# Substitutions in a minibinder against TnpV

The surface this minibinder covers on TnpV, a protein from Bacillota, is largely helical, with loops and a short stretch of strand alongside. It presents aliphatic and aromatic side chains mixed with histidines, asparagines and charged groups. The 93-residue binder lays two helices against it. All structures and binding effects here come from computation, so experiments might show something different.

Target sequence: MKKIEYIEINGLLYPNLKIESLKQLNLTRFGRMRLNFLKEHHKIIYTNMLTNNTLNEHLQSIDDEANQLYDKLIDDYKKNRNITEELKEENQLVWIHEMNNIENCVLEVILMEVIYSL

Starting binder sequence: LRAEKMALQRQIEPLENKMHDIFQRGRRREMALIRTGGGAGARRQAAAEDAADARELRPLQAEFDRLMPRFHFLAFVIRLLAEANGDDNPDNN

A model of the two together, with the target as the first chain:
Amino acid sequence: MKKIEYIEINGLLYPNLKIESLKQLNLTRFGRMRLNFLKEHHKIIYTNMLTNNTLNEHLQSIDDEANQLYDKLIDDYKKNRNITEELKEENQLVWIHEMNNIENCVLEVILMEVIYSL
Amino acid sequence: LRAEKMALQRQIEPLENKMHDIFQRGRRREMALIRTGGGAGARRQAAAEDAADARELRPLQAEFDRLMPRFHFLAFVIRLLAEANGDDNPDNN
Repeated sequence: MKKIEYIEINGLLYPNLKIESLKQLNLTRFGRMRLNFLKEHHKIIYTNMLTNNTLNEHLQSIDDEANQLYDKLIDDYKKNRNITEELKEENQLVWIHEMNNIENCVLEVILMEVIYSL
Repeated sequence: LRAEKMALQRQIEPLENKMHDIFQRGRRREMALIRTGGGAGARRQAAAEDAADARELRPLQAEFDRLMPRFHFLAFVIRLLAEANGDDNPDNN
């Protein structure tokens, strides 16, 4: 029979289940945004994944998906807008403004399609 | 235990989904104001819609808060019983 240890969460004691530690994950901002989204807006899914030890795998999968889409969309936007090293050399301020705009567009897509998607 | 947890989940999920829809509606409204540089009239309309959203959320949040503690308790008890029996995935539907 396994020994049951207890941990404290929000002032309450719970059995120390074999719940995976989030500190063992190498999440980027996207995985952390997904975690916060679930904790704030989808507590059923969050609670089920936490108690089933599937939360860490889900967060890593979302993080990987978001990063792959980020890289693809950045490249696609740069090609479609002809953002080149020549532009950077000739007018660095314009290049910076275009790259910032691209970043914002890409992040909006990722938020809507991956992070806030069920 | 599992049957009760699933029954609670079926009651809570529609509430949570509706609250999410209201959240997303508010996000789209804010983005539209930013994109258009919203004037005083547009800002007043958005504030009125924010207030309507808050009124709609209140009963949803109240029912969610009523049901969620039992669901949360059951999820942890089911996991505890699985740990005592050596099962790694007790809530496998």

In the starting design, the binder's first helix runs from the target's N48 and I44, past H42, H41 and F37, to Y116. Its second helix runs from the target's K43 and I44, past T47 and T51, to the region around Y14 and L17. Every substitution is made in the binder, on the best design so far, which at first is the starting design.

## Trial 1: L to I at position 80

Changing L to I at position 80 has no expected effect on affinity. In the second helix, the binder's L80 rests against the target's I4, P15 and L17. Isoleucine keeps the last two contacts, and the binder's R79 gains a hydrogen bond to the backbone of target T51. The two side chains are equally large and both hydrophobic, which may be why the different branching is tolerated. L80 stays.

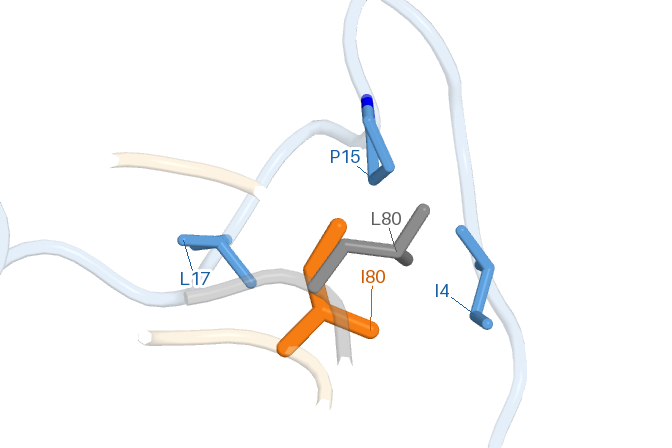
L to I at position 80, with the old side chain in gray, the new one in orange and the target's I4, P15 and L17 in blue. Only one of the repeated predictions is pictured each time, with dashes for its possible hydrogen bonds; the text follows the consensus of the predictions, so the two can differ.

## Trial 2: P to A at position 90

The substitution of P to A at position 90 likely leaves complex formation unaffected. The binder's P90 sits in a loop and only grazes target N52, while alanine makes no lasting contact. The binder's H72 also stops packing against target Y14. Proline restricts the backbone more than alanine does, but that stiffness seems dispensable here. P90 is kept.

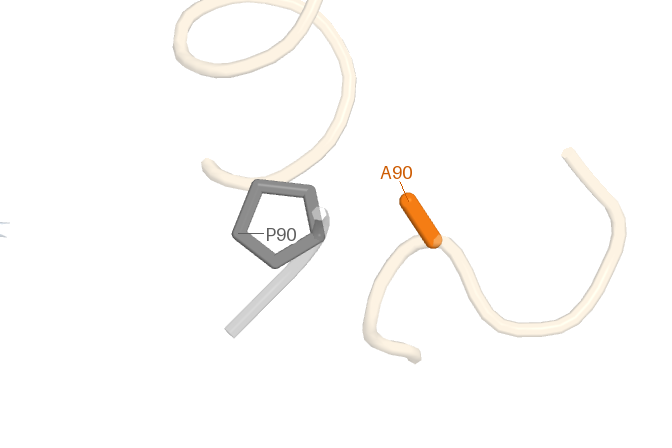
P to A at position 90, with the old binder laid onto the new pose and no target residue near enough to draw.

## Trial 3: I to F at position 12 and E to H at position 16

Once I to F at position 12 and E to H at position 16 are in the sequence, predicted affinity is far lower. Both sites lie in the first helix. Beforehand, binder I12 touches target I44, while binder E16 lies against target H41 and H42 and hydrogen-bonds to the backbone of target K43.

The variant cannot be placed reliably on the target, so its contacts are unknown. A phenyl ring may crowd target I44, and histidine may be a poor stand-in for a carboxylate that accepts a backbone hydrogen bond. Because the substitutions arrive together, neither can be blamed alone. Both are dropped.

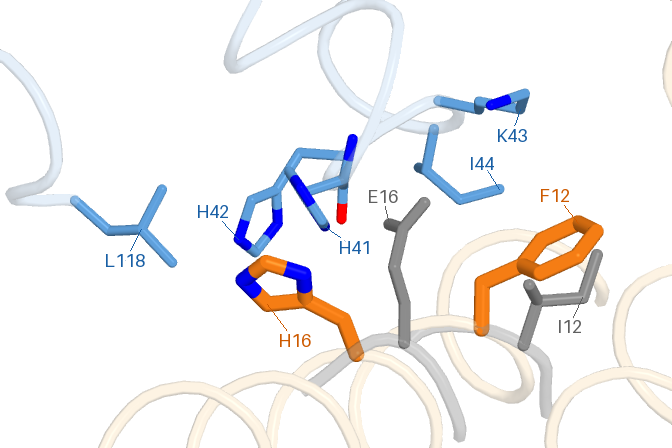
I to F at position 12 and E to H at position 16, laid onto the earlier design's pose beside target H41, H42, K43, I44 and L118.

## Trial 4: F to I at position 71

The predicted effect of F to I at position 71 on affinity is detrimental. The binder's F71, in the second helix, covers target I44 and T47, and with isoleucine there the complex has no dependable arrangement. Isoleucine is still hydrophobic, so the loss suggests that the ring's reach or flat shape matters. F71 stays.

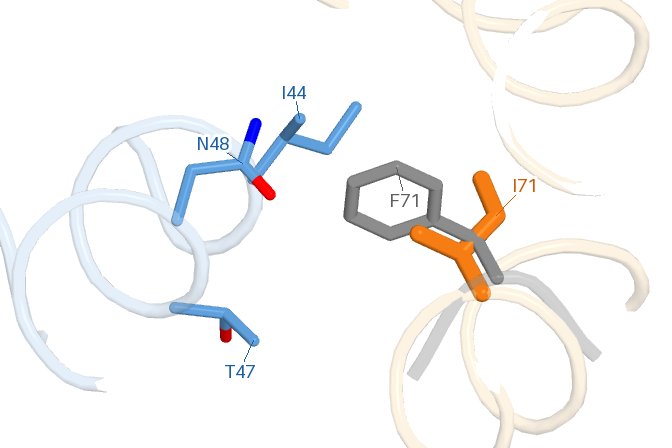
F to I at position 71, near the target's I44, T47 and N48.

## Trial 5: M to F at position 68

Changing M to F at position 68 likely favors complex formation. In the second helix, methionine touches target K43 and I44, whereas phenylalanine touches only K43. The gains appear elsewhere: binder F64 meets target I44, binder F23 meets target F37, and binder Q24 hydrogen-bonds to the backbone of target Y116.

A rigid ring can lie along the hydrocarbon part of a lysine, and it may help both helices settle onto the target. Notice that the contacts of the substituted residue alone would not suggest this outcome. The variant with F68 becomes the best design so far.

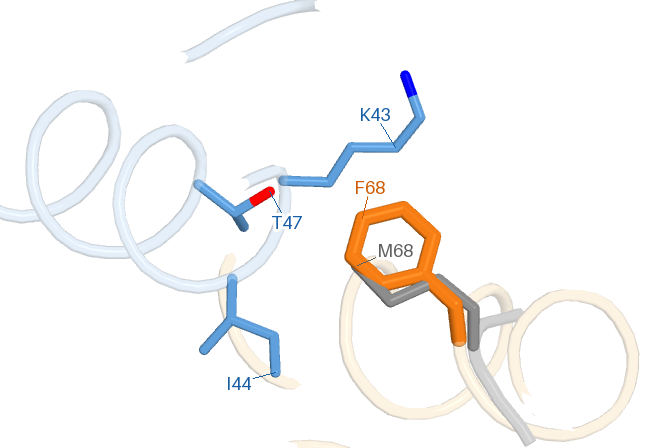
M to F at position 68, beside the target's K43, I44 and T47.

## Trial 6: R to F at position 27

With R to F at position 27 in the sequence, affinity is expected to be about unchanged. This first-helix arginine rests on target Y116, and phenylalanine extends the contact to target L111 and M112, a hydrophobic patch that should suit a ring. Binder R28 also reaches target M112, and binder F68 reaches target I44. However, the binder's E13 and F64 leave target I44, and its L80 leaves target I4. The gains and losses may cancel, and the variant is not adopted.

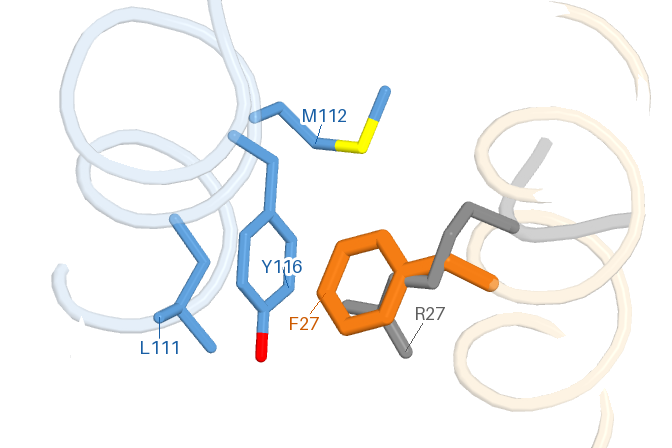
R to F at position 27, with the target's L111, M112 and Y116.

## Trial 7: I to A at position 12 and R to F at position 27

Together, I to A at position 12 and R to F at position 27 have a beneficial effect on predicted affinity. Alanine still touches target I44, as isoleucine does, and binder F27 again spans target L111, M112 and Y116. Binder H20 gains a hydrogen bond to the backbone of target Y116, while the binder's R28 and F68 pick up target M112 and I44, respectively. Packing is lost between binder E16 and target I44, binder F23 and target F37, and binder L80 and target I4.

This variant differs from the previous one only at position 12, so alanine helps when F27 is present. Whether it would help alone is untested. Removing isoleucine's branch next to the backbone may ease the fit of the first helix. Both substitutions are carried forward.

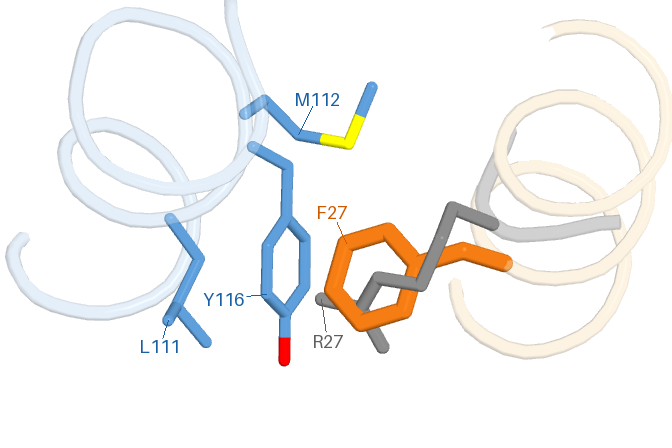
R to F at position 27 in the double variant, with the target's L111, M112 and Y116.

## Trial 8: M to R at position 31

Complex formation is likely unaffected by M to R at position 31. Methionine in the first helix lies against target E108, and arginine keeps that contact while adding a salt bridge. Binder D88 also pairs with target K18, binder E16 bonds to the backbone of target H42, and binder P90 settles against target N52. Pairing charges means giving up some of their contact with water, which may be why the new salt bridges bring no clear gain. M31 stays.

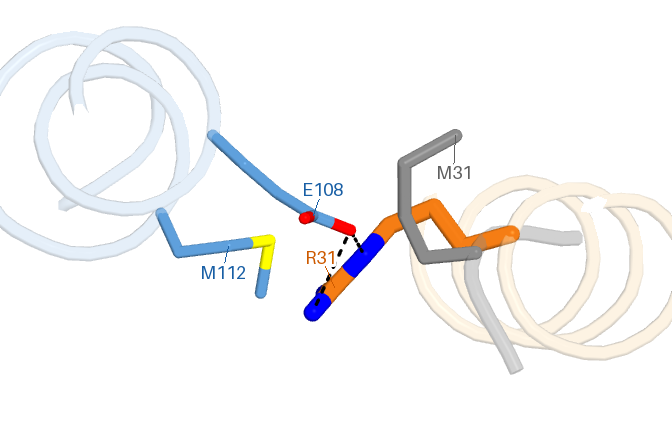
M to R at position 31, near the target's E108 and M112.

## Trial 9: Q to F at position 24

Once Q to F at position 24 is in place, computed affinity is essentially the same. This first-helix glutamine hydrogen-bonds to the backbone of target Y116, whereas phenylalanine packs against that residue. Binder D88 gains a salt bridge to target K18, but binder H20 loses both its bond to target Y116 and its contact with target L118. The exchange appears roughly even, and F24 is not kept.

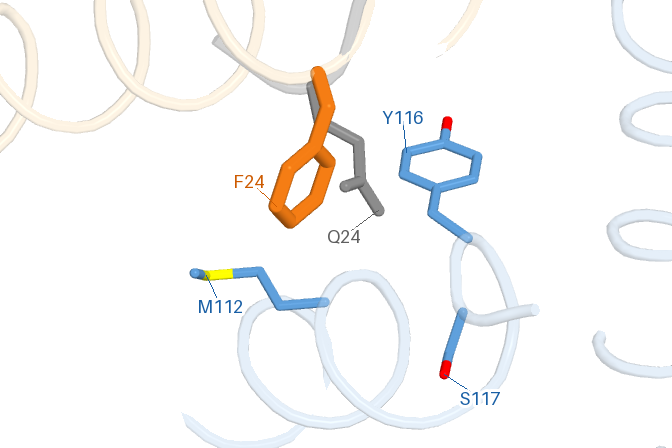
Q to F at position 24, beside the target's M112, Y116 and S117.

## Trial 10: D to N at position 87

No effect on affinity is expected from D to N at position 87. The substitution removes a negative charge from a binder loop while preserving the side chain's shape. Neither residue holds a contact with the target, which probably explains the indifference. D87 stays.

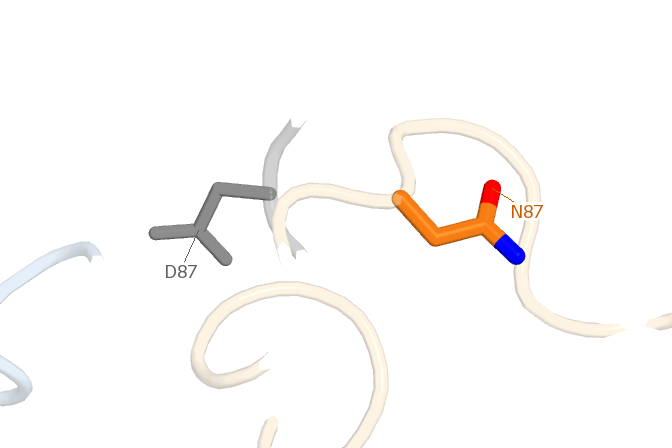
D to N at position 87, with the old binder overlaid on the new pose and no target residue within drawing range.

## Trial 11: D to E at position 87

Changing D to E at position 87 likely makes no difference to complex formation. This time the charge is retained and the side chain lengthened, yet it still finds no stable partner on the target. Binder E16 gains a hydrogen bond to the backbone of target H42, without evident benefit. D87 is again kept.

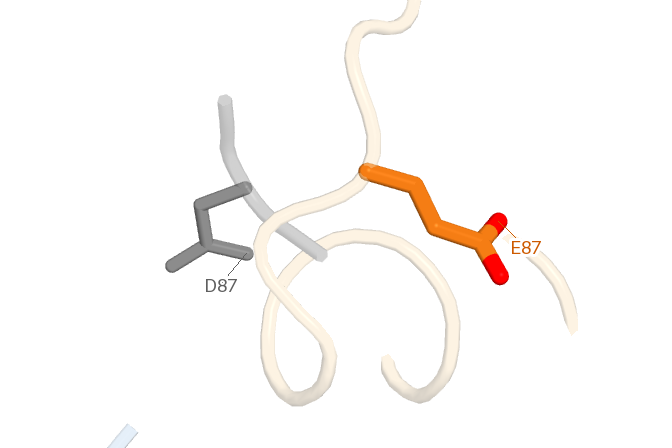
D to E at position 87, with the old binder laid onto the new pose and no target residue close enough to show.

## Trial 12: N to R at position 85 and N to F at position 93

With N to R at position 85 and N to F at position 93 in the sequence, modelled affinity is about unchanged. Position 85 lies late in the second helix, and position 93 ends the binder's terminal loop. Neither engages the target steadily before or after, so the added charge and ring seem to have nothing to act on. Neither is carried forward.

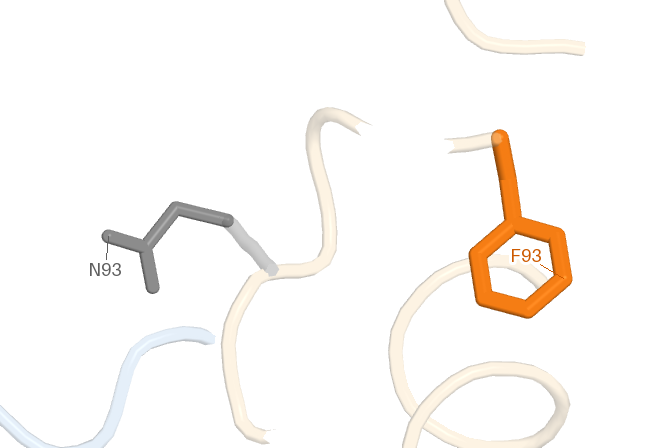
N to F at position 93, with the old binder superimposed on the new pose and no target residue near enough to draw.

## Trial 13: Q to I at position 24

The expected effect of Q to I at position 24 on affinity is beneficial. Isoleucine replaces glutamine's hydrogen bond to the backbone of target Y116 with packing against that residue. Binder F23 regains target F37, while binder H20 loses its own bond to target Y116.

Phenylalanine here also packs on the tyrosine without helping, so hydrophobicity alone is not the explanation. The more compact isoleucine may fit better among its neighbors, since it leaves binder H20 in contact with target L118. I24 joins the best design so far.

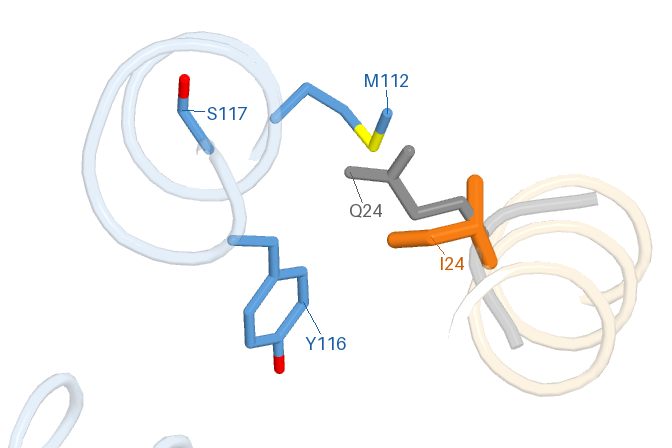
Q to I at position 24, beside the target's M112, Y116 and S117.

## Trial 14: R to K at position 79

The substitution of R to K at position 79 likely leaves complex formation as it is. In the second helix, arginine lies against target L17 and T51. Lysine keeps T51, gives up L17 and hydrogen-bonds to target N53. Either long, positively charged side chain appears to serve, and R79 stays.

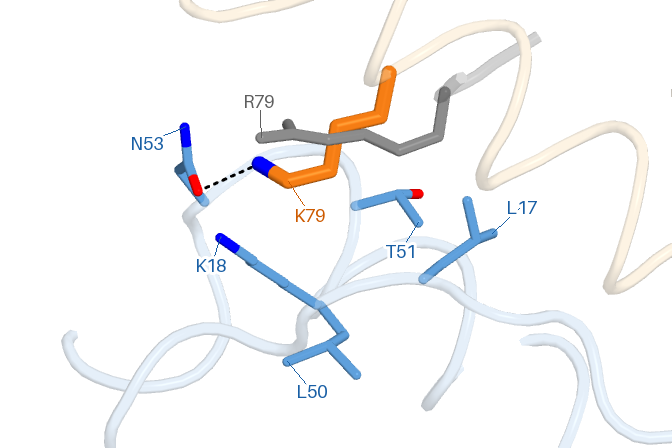
R to K at position 79, among the target's L17, K18, L50, T51 and N53.

## Trial 15: H to Q at position 72 and V to A at position 77

Once H to Q at position 72 and V to A at position 77 are in the second helix, predicted affinity is much the same. In the best design so far, binder H72 both packs against and hydrogen-bonds to target Y14, whereas glutamine only brushes target I9 and T47. Position 77 has no persistent target contact with either side chain. Binder F76 gains a contact with target I9, which may offset the loss at Y14. Neither substitution is kept.

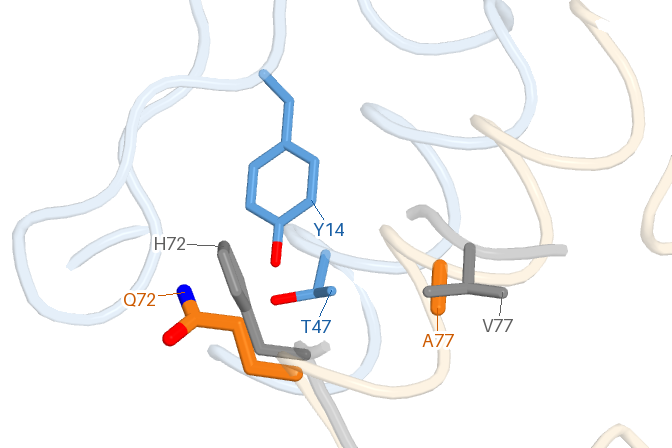
H to Q at position 72 and V to A at position 77, with the target's Y14 and T47.

## Trial 16: A to L at position 12

Changing A to L at position 12 has no expected effect on affinity. Both side chains touch target I44, which gains a contact with binder E16 and loses one with binder F68. Leucine is as large as isoleucine, so small size alone is unlikely to explain alanine's earlier advantage. Alanine and leucine both favor helices and lack a branch next to the backbone, which may matter more. A12 stays.

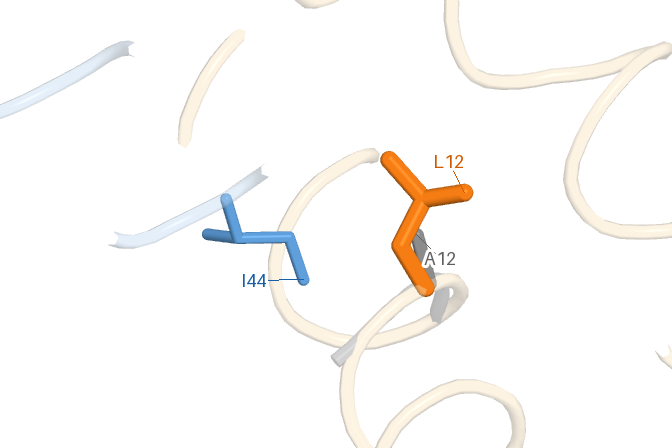
A to L at position 12, next to the target's I44.

## The resulting design and what TnpV asks of a binder

The best design overall carries I to A at position 12, Q to I at position 24, R to F at position 27 and M to F at position 68. It is predicted to bind far better than the starting design, and its interface is modelled with confidence.

Final binder sequence: LRAEKMALQRQAEPLENKMHDIFIRGFRREMALIRTGGGAGARRQAAAEDAADARELRPLQAEFDRLFPRFHFLAFVIRLLAEANGDDNPDNN

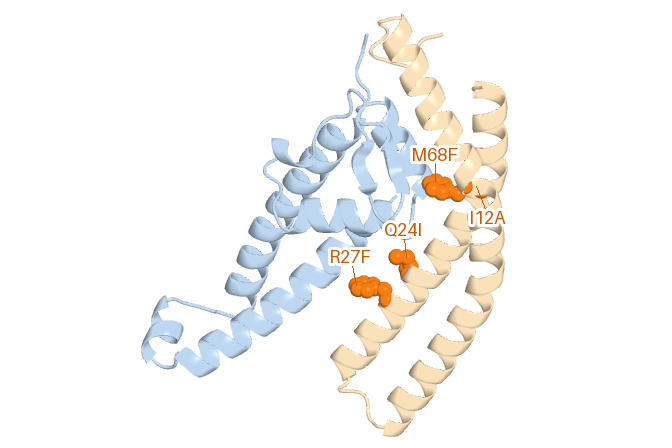
The whole final complex, with the target in pale blue, the binder in pale orange and the side chains that differ from the start as orange spheres.

The predictions favor a binder that surrounds the target's K43 and I44. From the second helix, that means aromatic rings at binder positions 64, 68 and 71, with phenylalanine preferred to methionine at 68 and to isoleucine at 71. From the first helix, it means alanine or leucine at 12, alongside a glutamate at 16 that hydrogen-bonds to the target's backbone.

Around target Y116, the predictions favor isoleucine at binder position 24 over glutamine or phenylalanine. Phenylalanine at 27 covers the adjoining hydrophobic patch, though a gain appears only together with alanine at 12. The binder's K5 and Q9 bond to target N48, its R35 pairs with target E108 and its E83 with target K2, but no trial tests these polar contacts.

The substitutions tried at binder positions 31, 72, 77, 79 and 80, and from 85 onward, offer little predicted benefit. What the predictions advise against lies close to target I44: trading the binder's ring at 71 for isoleucine, or combining phenylalanine at 12 with histidine at 16.